# Tuning an antibody Fv against an IclR-type helix-turn-helix protein

A methionine, with its long and flexible side chain, sits on a helix near the target's C-terminus, where a valine, a leucine and an isoleucine join it in a hydrophobic patch. The target is an HTH IclR-type domain-containing protein from Myxococcota.

Target sequence: MTTHKRTTSEEAIALLGSVHELSRANLPIDLGVLAGRLGWGVGRVIRVLSHLEKKGLADRGRCRLSLAGLAVATMLEASRATAAA

Starting Fv: VH: DVQLQESGPSLVKPSQTLSLTCSVTGDKIGNQIYSWIRKFPGNRLEYMGYVLVNILSLYNPSLKSRISITRDTSKNQYYLDLNSVTTEDTATYYCANRSDTYWGQGTLVTVSA VL: DIVLTQSPATLSVTPGNSVSLSCRASQSVKKYLHWYQQKSHESPRLLIKAARTRVSGIPSRFSGSGSGTDFTLSINSVETEDFGMYFCQQRKTWPPTFGGGTKLEIK

Computed backbone of the complex, before any changes:
Amino acid sequence: MTTHKRTTSEEAIALLGSVHELSRANLPIDLGVLAGRLGWGVGRVIRVLSHLEKKGLADRGRCRLSLAGLAVATMLEASRATAAA
Amino acid sequence: DVQLQESGPSLVKPSQTLSLTCSVTGDKIGNQIYSWIRKFPGNRLEYMGYVLVNILSLYNPSLKSRISITRDTSKNQYYLDLNSVTTEDTATYYCANRSDTYWGQGTLVTVSA
Amino acid sequence: DIVLTQSPATLSVTPGNSVSLSCRASQSVKKYLHWYQQKSHESPRLLIKAARTRVSGIPSRFSGSGSGTDFTLSINSVETEDFGMYFCQQRKTWPPTFGGGTKLEIK
Repeated sequence: MTTHKRTTSEEAIALLGSVHELSRANLPIDLGVLAGRLGWGVGRVIRVLSHLEKKGLADRGRCRLSLAGLAVATMLEASRATAAA
Repeated sequence: DVQLQESGPSLVKPSQTLSLTCSVTGDKIGNQIYSWIRKFPGNRLEYMGYVLVNILSLYNPSLKSRISITRDTSKNQYYLDLNSVTTEDTATYYCANRSDTYWGQGTLVTVSA
Repeated sequence: DIVLTQSPATLSVTPGNSVSLSCRASQSVKKYLHWYQQKSHESPRLLIKAARTRVSGIPSRFSGSGSGTDFTLSINSVETEDFGMYFCQQRKTWPPTFGGGTKLEIK
């Protein structure tokens, strides 16, 4: 049995933020680290990261944000002191 | 000094799409996250959602299937489209930045036959 | 959704006296609780962000306290320009939600 699972904007934003935090802290970034930080299975990380890559916001092969993804993550970080969501 | 101004129709018929524009002056909209908030009769406020880029927006689940928020950086504007409105969508609609430090004046939209 | 309950619904006060407005969250919102003022015919204005931080330009008679589920906005020596509606908002859990408001009116 196969189900098609769509990636939500909430998942996309959460993964963007996690990749950005690790990058800013100069910490290792890989699928297992991201899965642990988000409380997700690795398959979910892959799906959400692939979604971000399709949108031009991430590079799945490098586990990195694109320049556009960095700009989005930076805007989210600017409001972090007043908003968790 | 940043200013936001809502524009659009004040009266919309049930089942139509409500479309509003927020025009921003004093800053480029690409520098901040912008949102739509509405206030119903009786002083109830609802956060509708925000747009990061046109391909990534976050919406209140109560509106998810009906709402679209987009932007046009060349015009320095962002937009609200709310489909299939009912009289329950009658409210004052505000545009605001996500830190909520800048708000538009608000525009009353009445949904009536 | 996180429900914010504001009390009292209406608060009558003589200018010069002090008041406290309550906001209670249905679950912890940590520090992500904000206070707004909305006067007649005006847009909401942010007073206090992150429970306790006064926004630049807001008079020092306004202060915020609390964390988790119980929050208070205090106004020392209420002035005539302070009358109007006050709303709390949480931004901890999506979607952001607002309280029902407290009307501050002249006694």

Every structure and outcome here comes from computation, so treat the effects on binding as plausible estimates that nobody has measured. Numbering is sequential along each chain.

The patch consists of target I13, V72, M75 and L76, initially covered by heavy-chain I33, Y50, L52, V53 and L58. CDR-H2 also reaches target S9, E10 and K55, while the light chain holds the target's tail, T82 to A85. Each mutant is built on the running best and compared with it.

## Heavy-chain N54A, I55D and S99I

Heavy-chain I55 packs against target K55, while N54 and S99 have no steady contact. The triple mutant ranks better and becomes the running best.

The pose shifts. Heavy-chain A54 now rests against target K55 and makes a backbone hydrogen bond to it, D55 just grazes target S9, and I99 lies against target A78, S79 and T82. Giving CDR-H3 a hydrophobic side chain to lay on the helix plausibly helps, but the swaps share the credit.

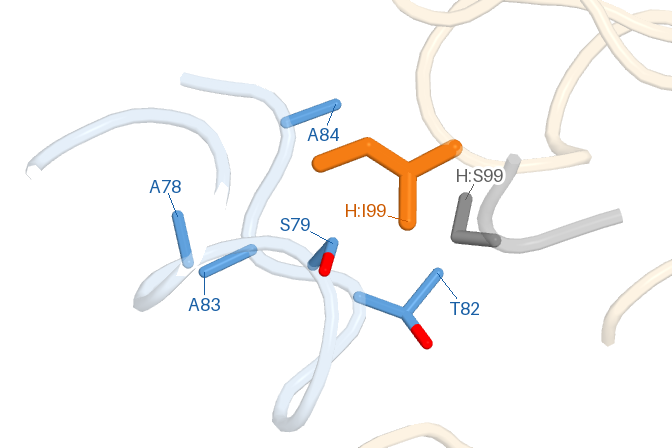
Heavy-chain S99I near target A78, S79 and T82, with the old side chain gray, the new one orange and target residues blue. Dashes in these pictures mark polar contacts in a single prediction; the discussion ignores those that don't recur across predictions.

## Heavy-chain N31T

N31 in CDR-H1 only brushes target M75. The swap is predicted to be tolerated, with no real gain, and is not kept. Threonine makes the same glancing contact, so this position is probably too peripheral for the difference to count.

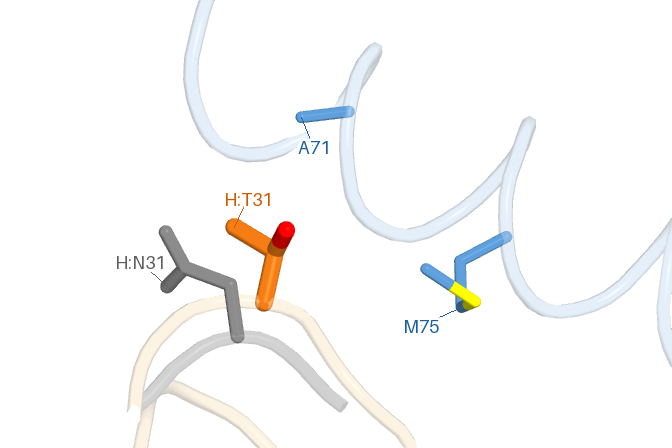
Heavy-chain N31T beside target A71 and M75.

## Heavy-chain V53P

V53 in CDR-H2 sits against target V72. Proline ranks better and is carried forward.

Its ring touches both V72 and M75. Heavy-chain L52 also picks up target I13 and A54 picks up target L57, though light-chain H34 stops packing against target T82. Proline restricts the backbone, so it may hold the loop in a shape that suits the patch.

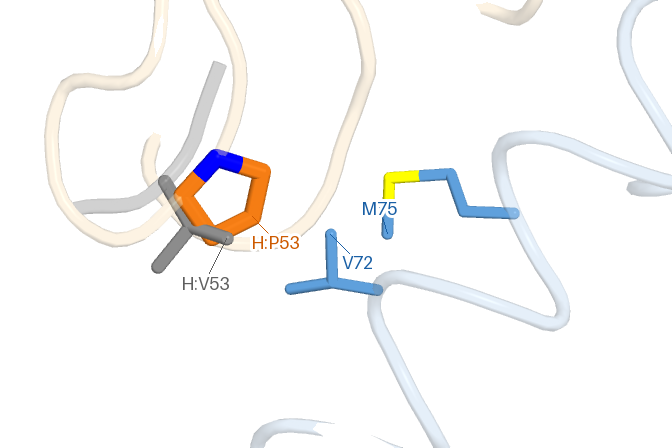
Heavy-chain V53P with target V72 and M75.

## Heavy-chain Y50D and P53L, light-chain R91Y

Heavy-chain Y50 touches target L76, and P53 covers V72 and M75. Light-chain R91 hydrogen-bonds to the backbone of target S79 and leans on R80. This mutant ranks far worse and is dropped.

D50 has no steady contact, whereas L53 keeps proline's partners. Light-chain Y91 stays against target R80 and forms a backbone hydrogen bond with A81. Replacing an aromatic ring with a short, charged group beside a hydrophobic patch is a likely cost, although the other swaps may contribute.

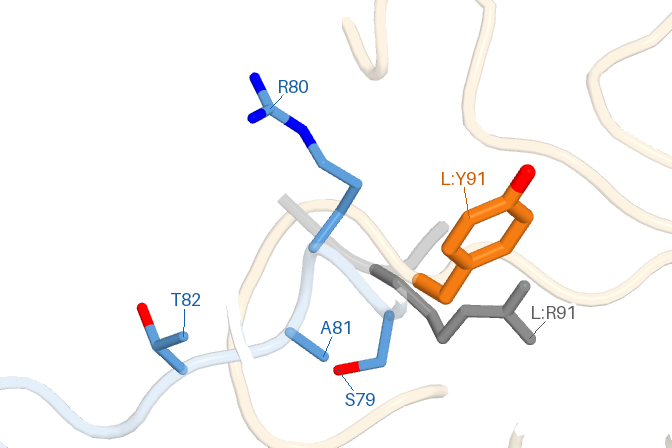
Light-chain R91Y among target S79, R80, A81 and T82.

## Heavy-chain I33M and L52I

Heavy-chain I33 contacts target M75, and L52 contacts I13 and L76. Together the swaps are predicted to be advantageous, and both join the running best.

M33 reaches target S79, and I52 settles on M75 and L76. Heavy-chain Y50 takes over the I13 contact, while L56 adds target A12. Both positions stay nonpolar, so the gain probably comes from a better fit of shapes.

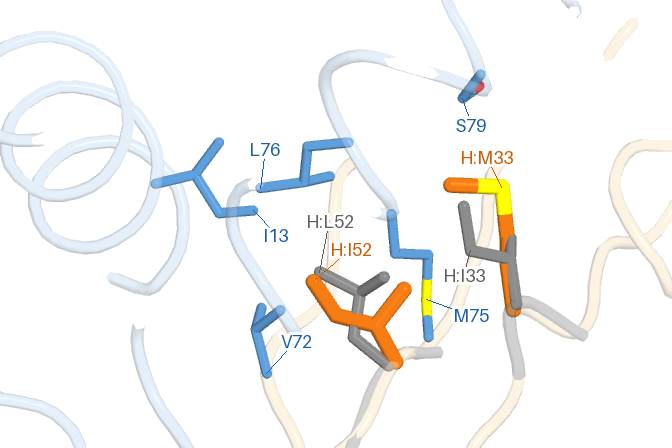
Heavy-chain L52I and I33M with target I13, V72, M75, L76 and S79.

## Heavy-chain I52Y, light-chain Y32D

Heavy-chain I52 lies on target M75 and L76, and light-chain Y32 on target R80 and A81. The pair ranks worse, so neither swap stays.

Y52 keeps its hydrophobic partners and hydrogen-bonds to target S79, and D32 forms a salt bridge with R80. However, the pose shifts: heavy-chain Y50 leaves target I13 and L76 for S79, and L56 loses S9. The bulkier residue at 52 may displace its neighbours, costing more than the polar bonds return.

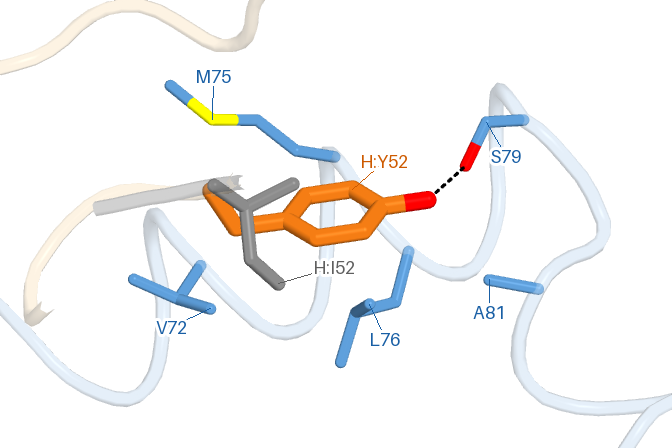
Heavy-chain I52Y near target M75, L76 and S79.

## Heavy-chain L56E and L58P

Heavy-chain L56 nestles among target S9, A12, I13 and K55, and L58 rests on target E10. The change is predicted to be severely damaging and is discarded.

E56 hydrogen-bonds to target S9 and H51 and makes a salt bridge with K55, while P58 touches S9, E10 and I13. These contacts look attractive and do not explain the drop. Partly burying a carboxylate could be expensive, or proline could strain this stretch of backbone.

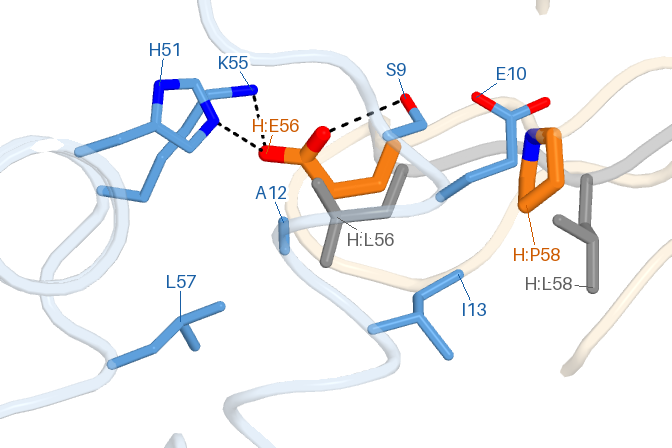
Heavy-chain L56E and L58P near target S9, E10, I13, H51 and K55.

## Heavy-chain P53R and L56Y

Heavy-chain P53 covers target V72 and M75, and L56 sits between the target's first helix and K55. With both replaced, the design ranks far worse, leaving the running best unchanged.

The Fv adopts a different pose, in which R53 skims target L31 and Y56 packs against and hydrogen-bonds to target D30. The original site probably cannot accommodate one or both of these larger, more polar side chains.

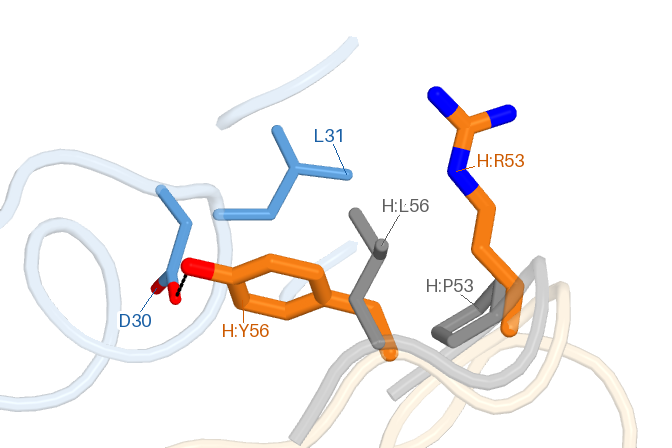
Heavy-chain L56Y and P53R with target D30 and L31, the old binder laid onto the new pose.

## Light-chain K92Y

Light-chain K92 makes a backbone hydrogen bond to target R80, which leaves their positive charges close together. The mutant ranks about the same and is set aside.

Tyrosine keeps the bond and packs against R80. Removing the like charge brings no evident benefit, perhaps because water already screens it.

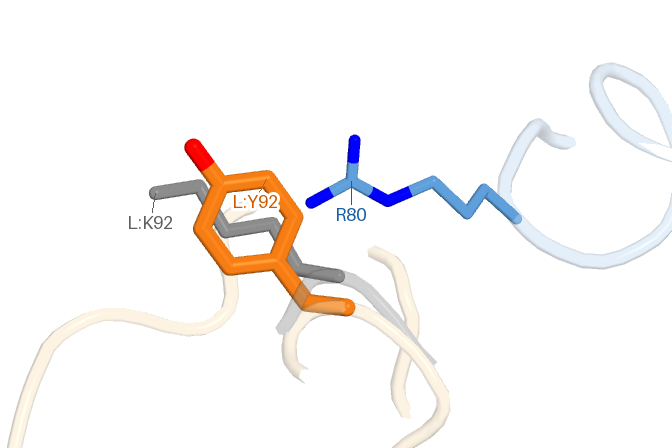
Light-chain K92Y beside target R80.

## Heavy-chain S57T and R98L

Heavy-chain S57 has a backbone hydrogen bond to target S9, and R98 by now has no steady partner. This mutant ranks better and becomes the running best.

T57 preserves the bond, and L98 only grazes target T82. More happens nearby: heavy-chain M33 and I99 both gain target M75, and light-chain R91 packs against target R80. Removing an unpaired charge may let CDR-H3 settle, or threonine may steady CDR-H2; the two effects cannot be separated here.

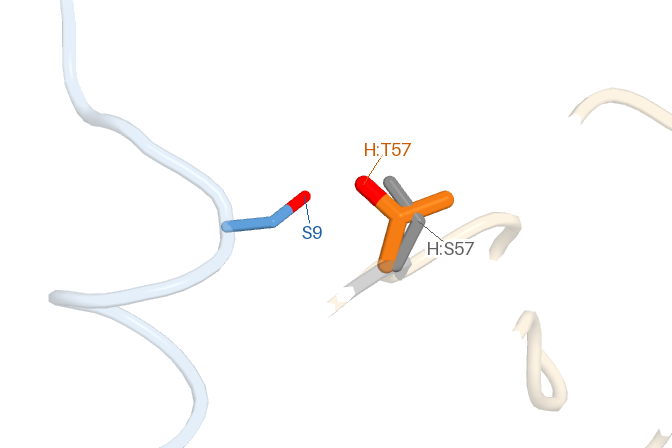
Heavy-chain S57T next to target S9.

## Heavy-chain Y50F and I99T

Heavy-chain Y50 spans target I13 and L76, while I99 spans M75 and S79. The combination is predicted to be damaging and is not retained.

F50 keeps both partners, but T99 keeps only S79. Lost cover over M75 is the visible explanation, though the missing tyrosine hydroxyl could also matter.

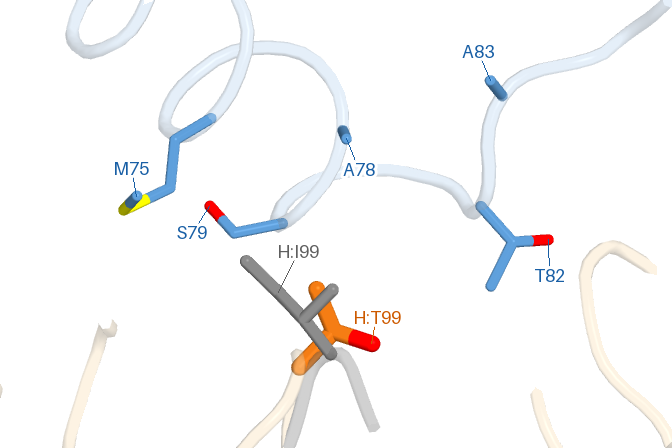
Heavy-chain I99T near target M75, A78 and S79.

## Light-chain W94Y

Light-chain W94 touched target E10 and A85 in the starting design but no longer has a steady contact. The ranking hardly moves, and tryptophan stays. Tyrosine finds no partner either, which likely explains the indifference.

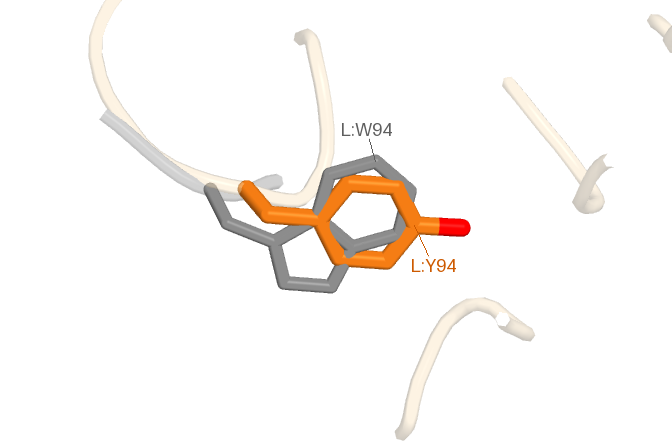
Light-chain W94Y, with no target residue close enough to draw.

## Light-chain T93Q

Neighbouring T93 in CDR-L3 also lacks a steady contact. Glutamine is predicted to be tolerated but no better, so it is left out. Despite its extra length, it does not engage the target.

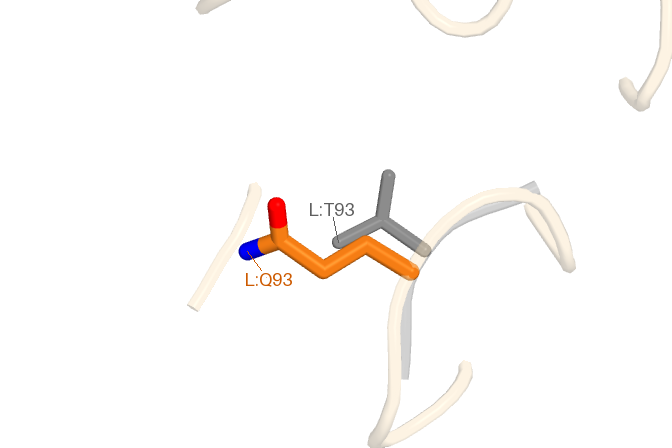
Light-chain T93Q, with no target residue within drawing range.

## Heavy-chain Y50L

Heavy-chain Y50 lies across target I13 and L76. This single swap ranks far worse and is rejected.

Leucine holds neither contact, and heavy-chain L56 loses target A12. Hydrophobicity alone is apparently insufficient. Since phenylalanine kept these contacts and aspartate made none, the position seems to need the reach and flat face of an aromatic ring.

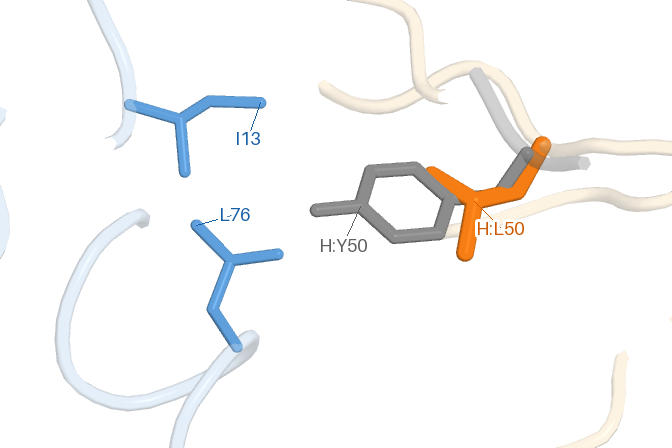
Heavy-chain Y50L with target I13 and L76.

## Heavy-chain G30K and L58S, light-chain K92Y

Heavy-chain G30 has no steady contact and L58 packs against target E10, while light-chain K92 now just brushes target R80. The mutant ranks worse, and the running best stands.

K30 finds no partner, S58 only skims target E10 and I13, and Y92 again packs against R80 with a backbone hydrogen bond. Because K92Y alone was neutral earlier, the smaller side chain at 58 is the leading suspect, though G30K is not cleared.

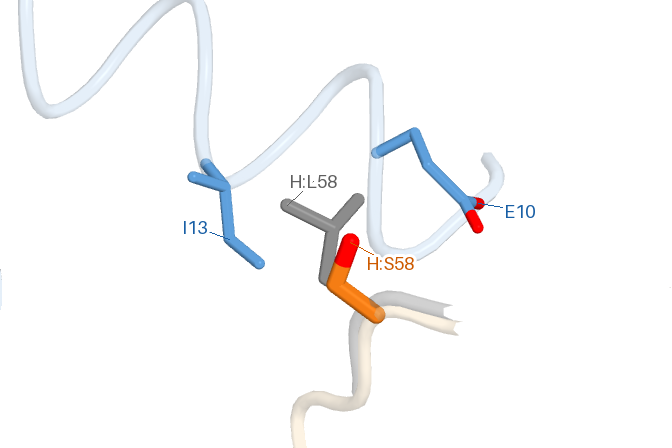
Heavy-chain L58S near target E10 and I13.

## Heavy-chain L58G and T101D, light-chain K92Y

Heavy-chain L58 rests on target E10, T101 grazes target T82, and light-chain K92 grazes R80. These swaps are predicted to be heavily damaging, and none is kept.

No reliable pose emerges, so there are no new contacts to interpret. Glycine removes the packing side chain and may loosen the backbone, but the added charge at 101 could also be responsible.

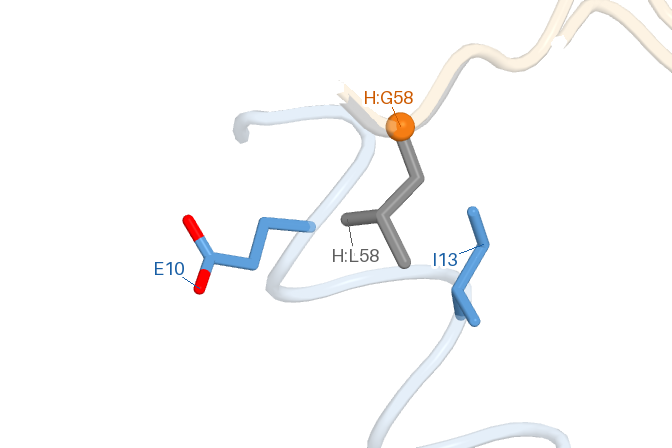
Heavy-chain L58G near target E10 and I13, the mutant laid onto the earlier design's pose.

## Heavy-chain T57S and I99Q

Heavy-chain T57 bonds to target S9 through its backbone, and I99 covers target M75 and S79. The result ranks worse and is not adopted.

S57 retains the bond, while Q99 makes only faint contact with S79. Heavy-chain L98 gains target S79, but M33 loses it, I52 loses M75, and light-chain R91 stops packing against R80. As with threonine, a polar residue at 99 seems to weaken the surrounding packing, although reverting position 57 may play a part.

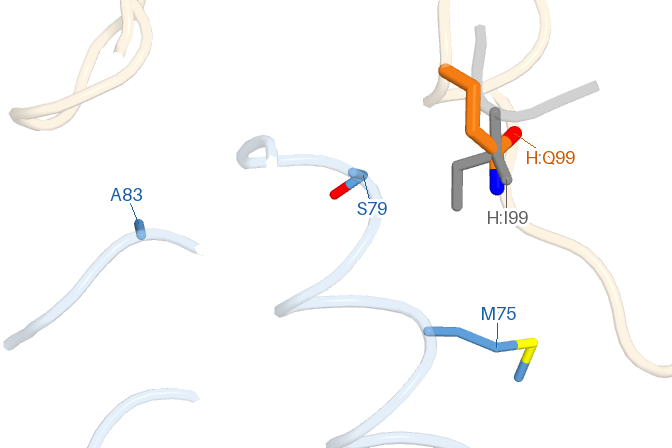
Heavy-chain I99Q near target M75, S79 and A83.

## The overall best design

The best design carries heavy-chain I33M, L52I, V53P, N54A, I55D, S57T, R98L and S99I, with the light chain unchanged. It ranks far better than the start, and its interface is predicted with confidence.

Final Fv: VH: DVQLQESGPSLVKPSQTLSLTCSVTGDKIGNQMYSWIRKFPGNRLEYMGYVIPADLTLYNPSLKSRISITRDTSKNQYYLDLNSVTTEDTATYYCANLIDTYWGQGTLVTVSA VL: DIVLTQSPATLSVTPGNSVSLSCRASQSVKKYLHWYQQKSHESPRLLIKAARTRVSGIPSRFSGSGSGTDFTLSINSVETEDFGMYFCQQRKTWPPTFGGGTKLEIK

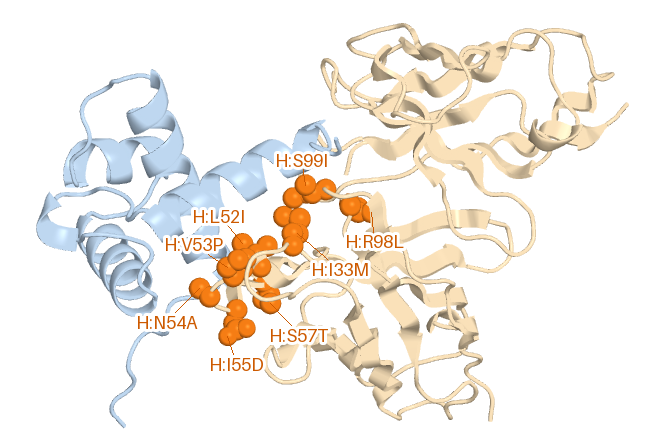
The final complex, with the target pale blue, the binder pale orange and side chains that differ from the start as orange spheres.

## What this target wants

The predictions favor close nonpolar cover over target I13, V72, M75 and L76. The clearest evidence, from single swaps, supports tyrosine over leucine at heavy-chain 50 and proline over valine at 53. Combined swaps point to methionine at heavy-chain 33 and isoleucine at 52 and 99, gathered around target M75.

At the edge of the patch, they favor keeping leucine at heavy-chain 56 and 58 against the target's first helix. Heavy-chain A54 and T57 supply backbone hydrogen bonds to target K55 and S9. Light-chain Y32, H34, L46, K49 and R91 hold target S79 to T82, with H34 and R91 hydrogen-bonding to its backbone. The swaps tried at heavy-chain 31 and light-chain 92 to 94 make little difference on their own.

The predictions argue against losing the ring at heavy-chain 50, shrinking 58, making 99 polar, or putting bulky or charged groups at 52, 53 and 56, though most of that evidence comes from combined swaps. Both mutants that gained a salt bridge ranked worse, so be wary of trading well-fitted hydrophobic packing for one.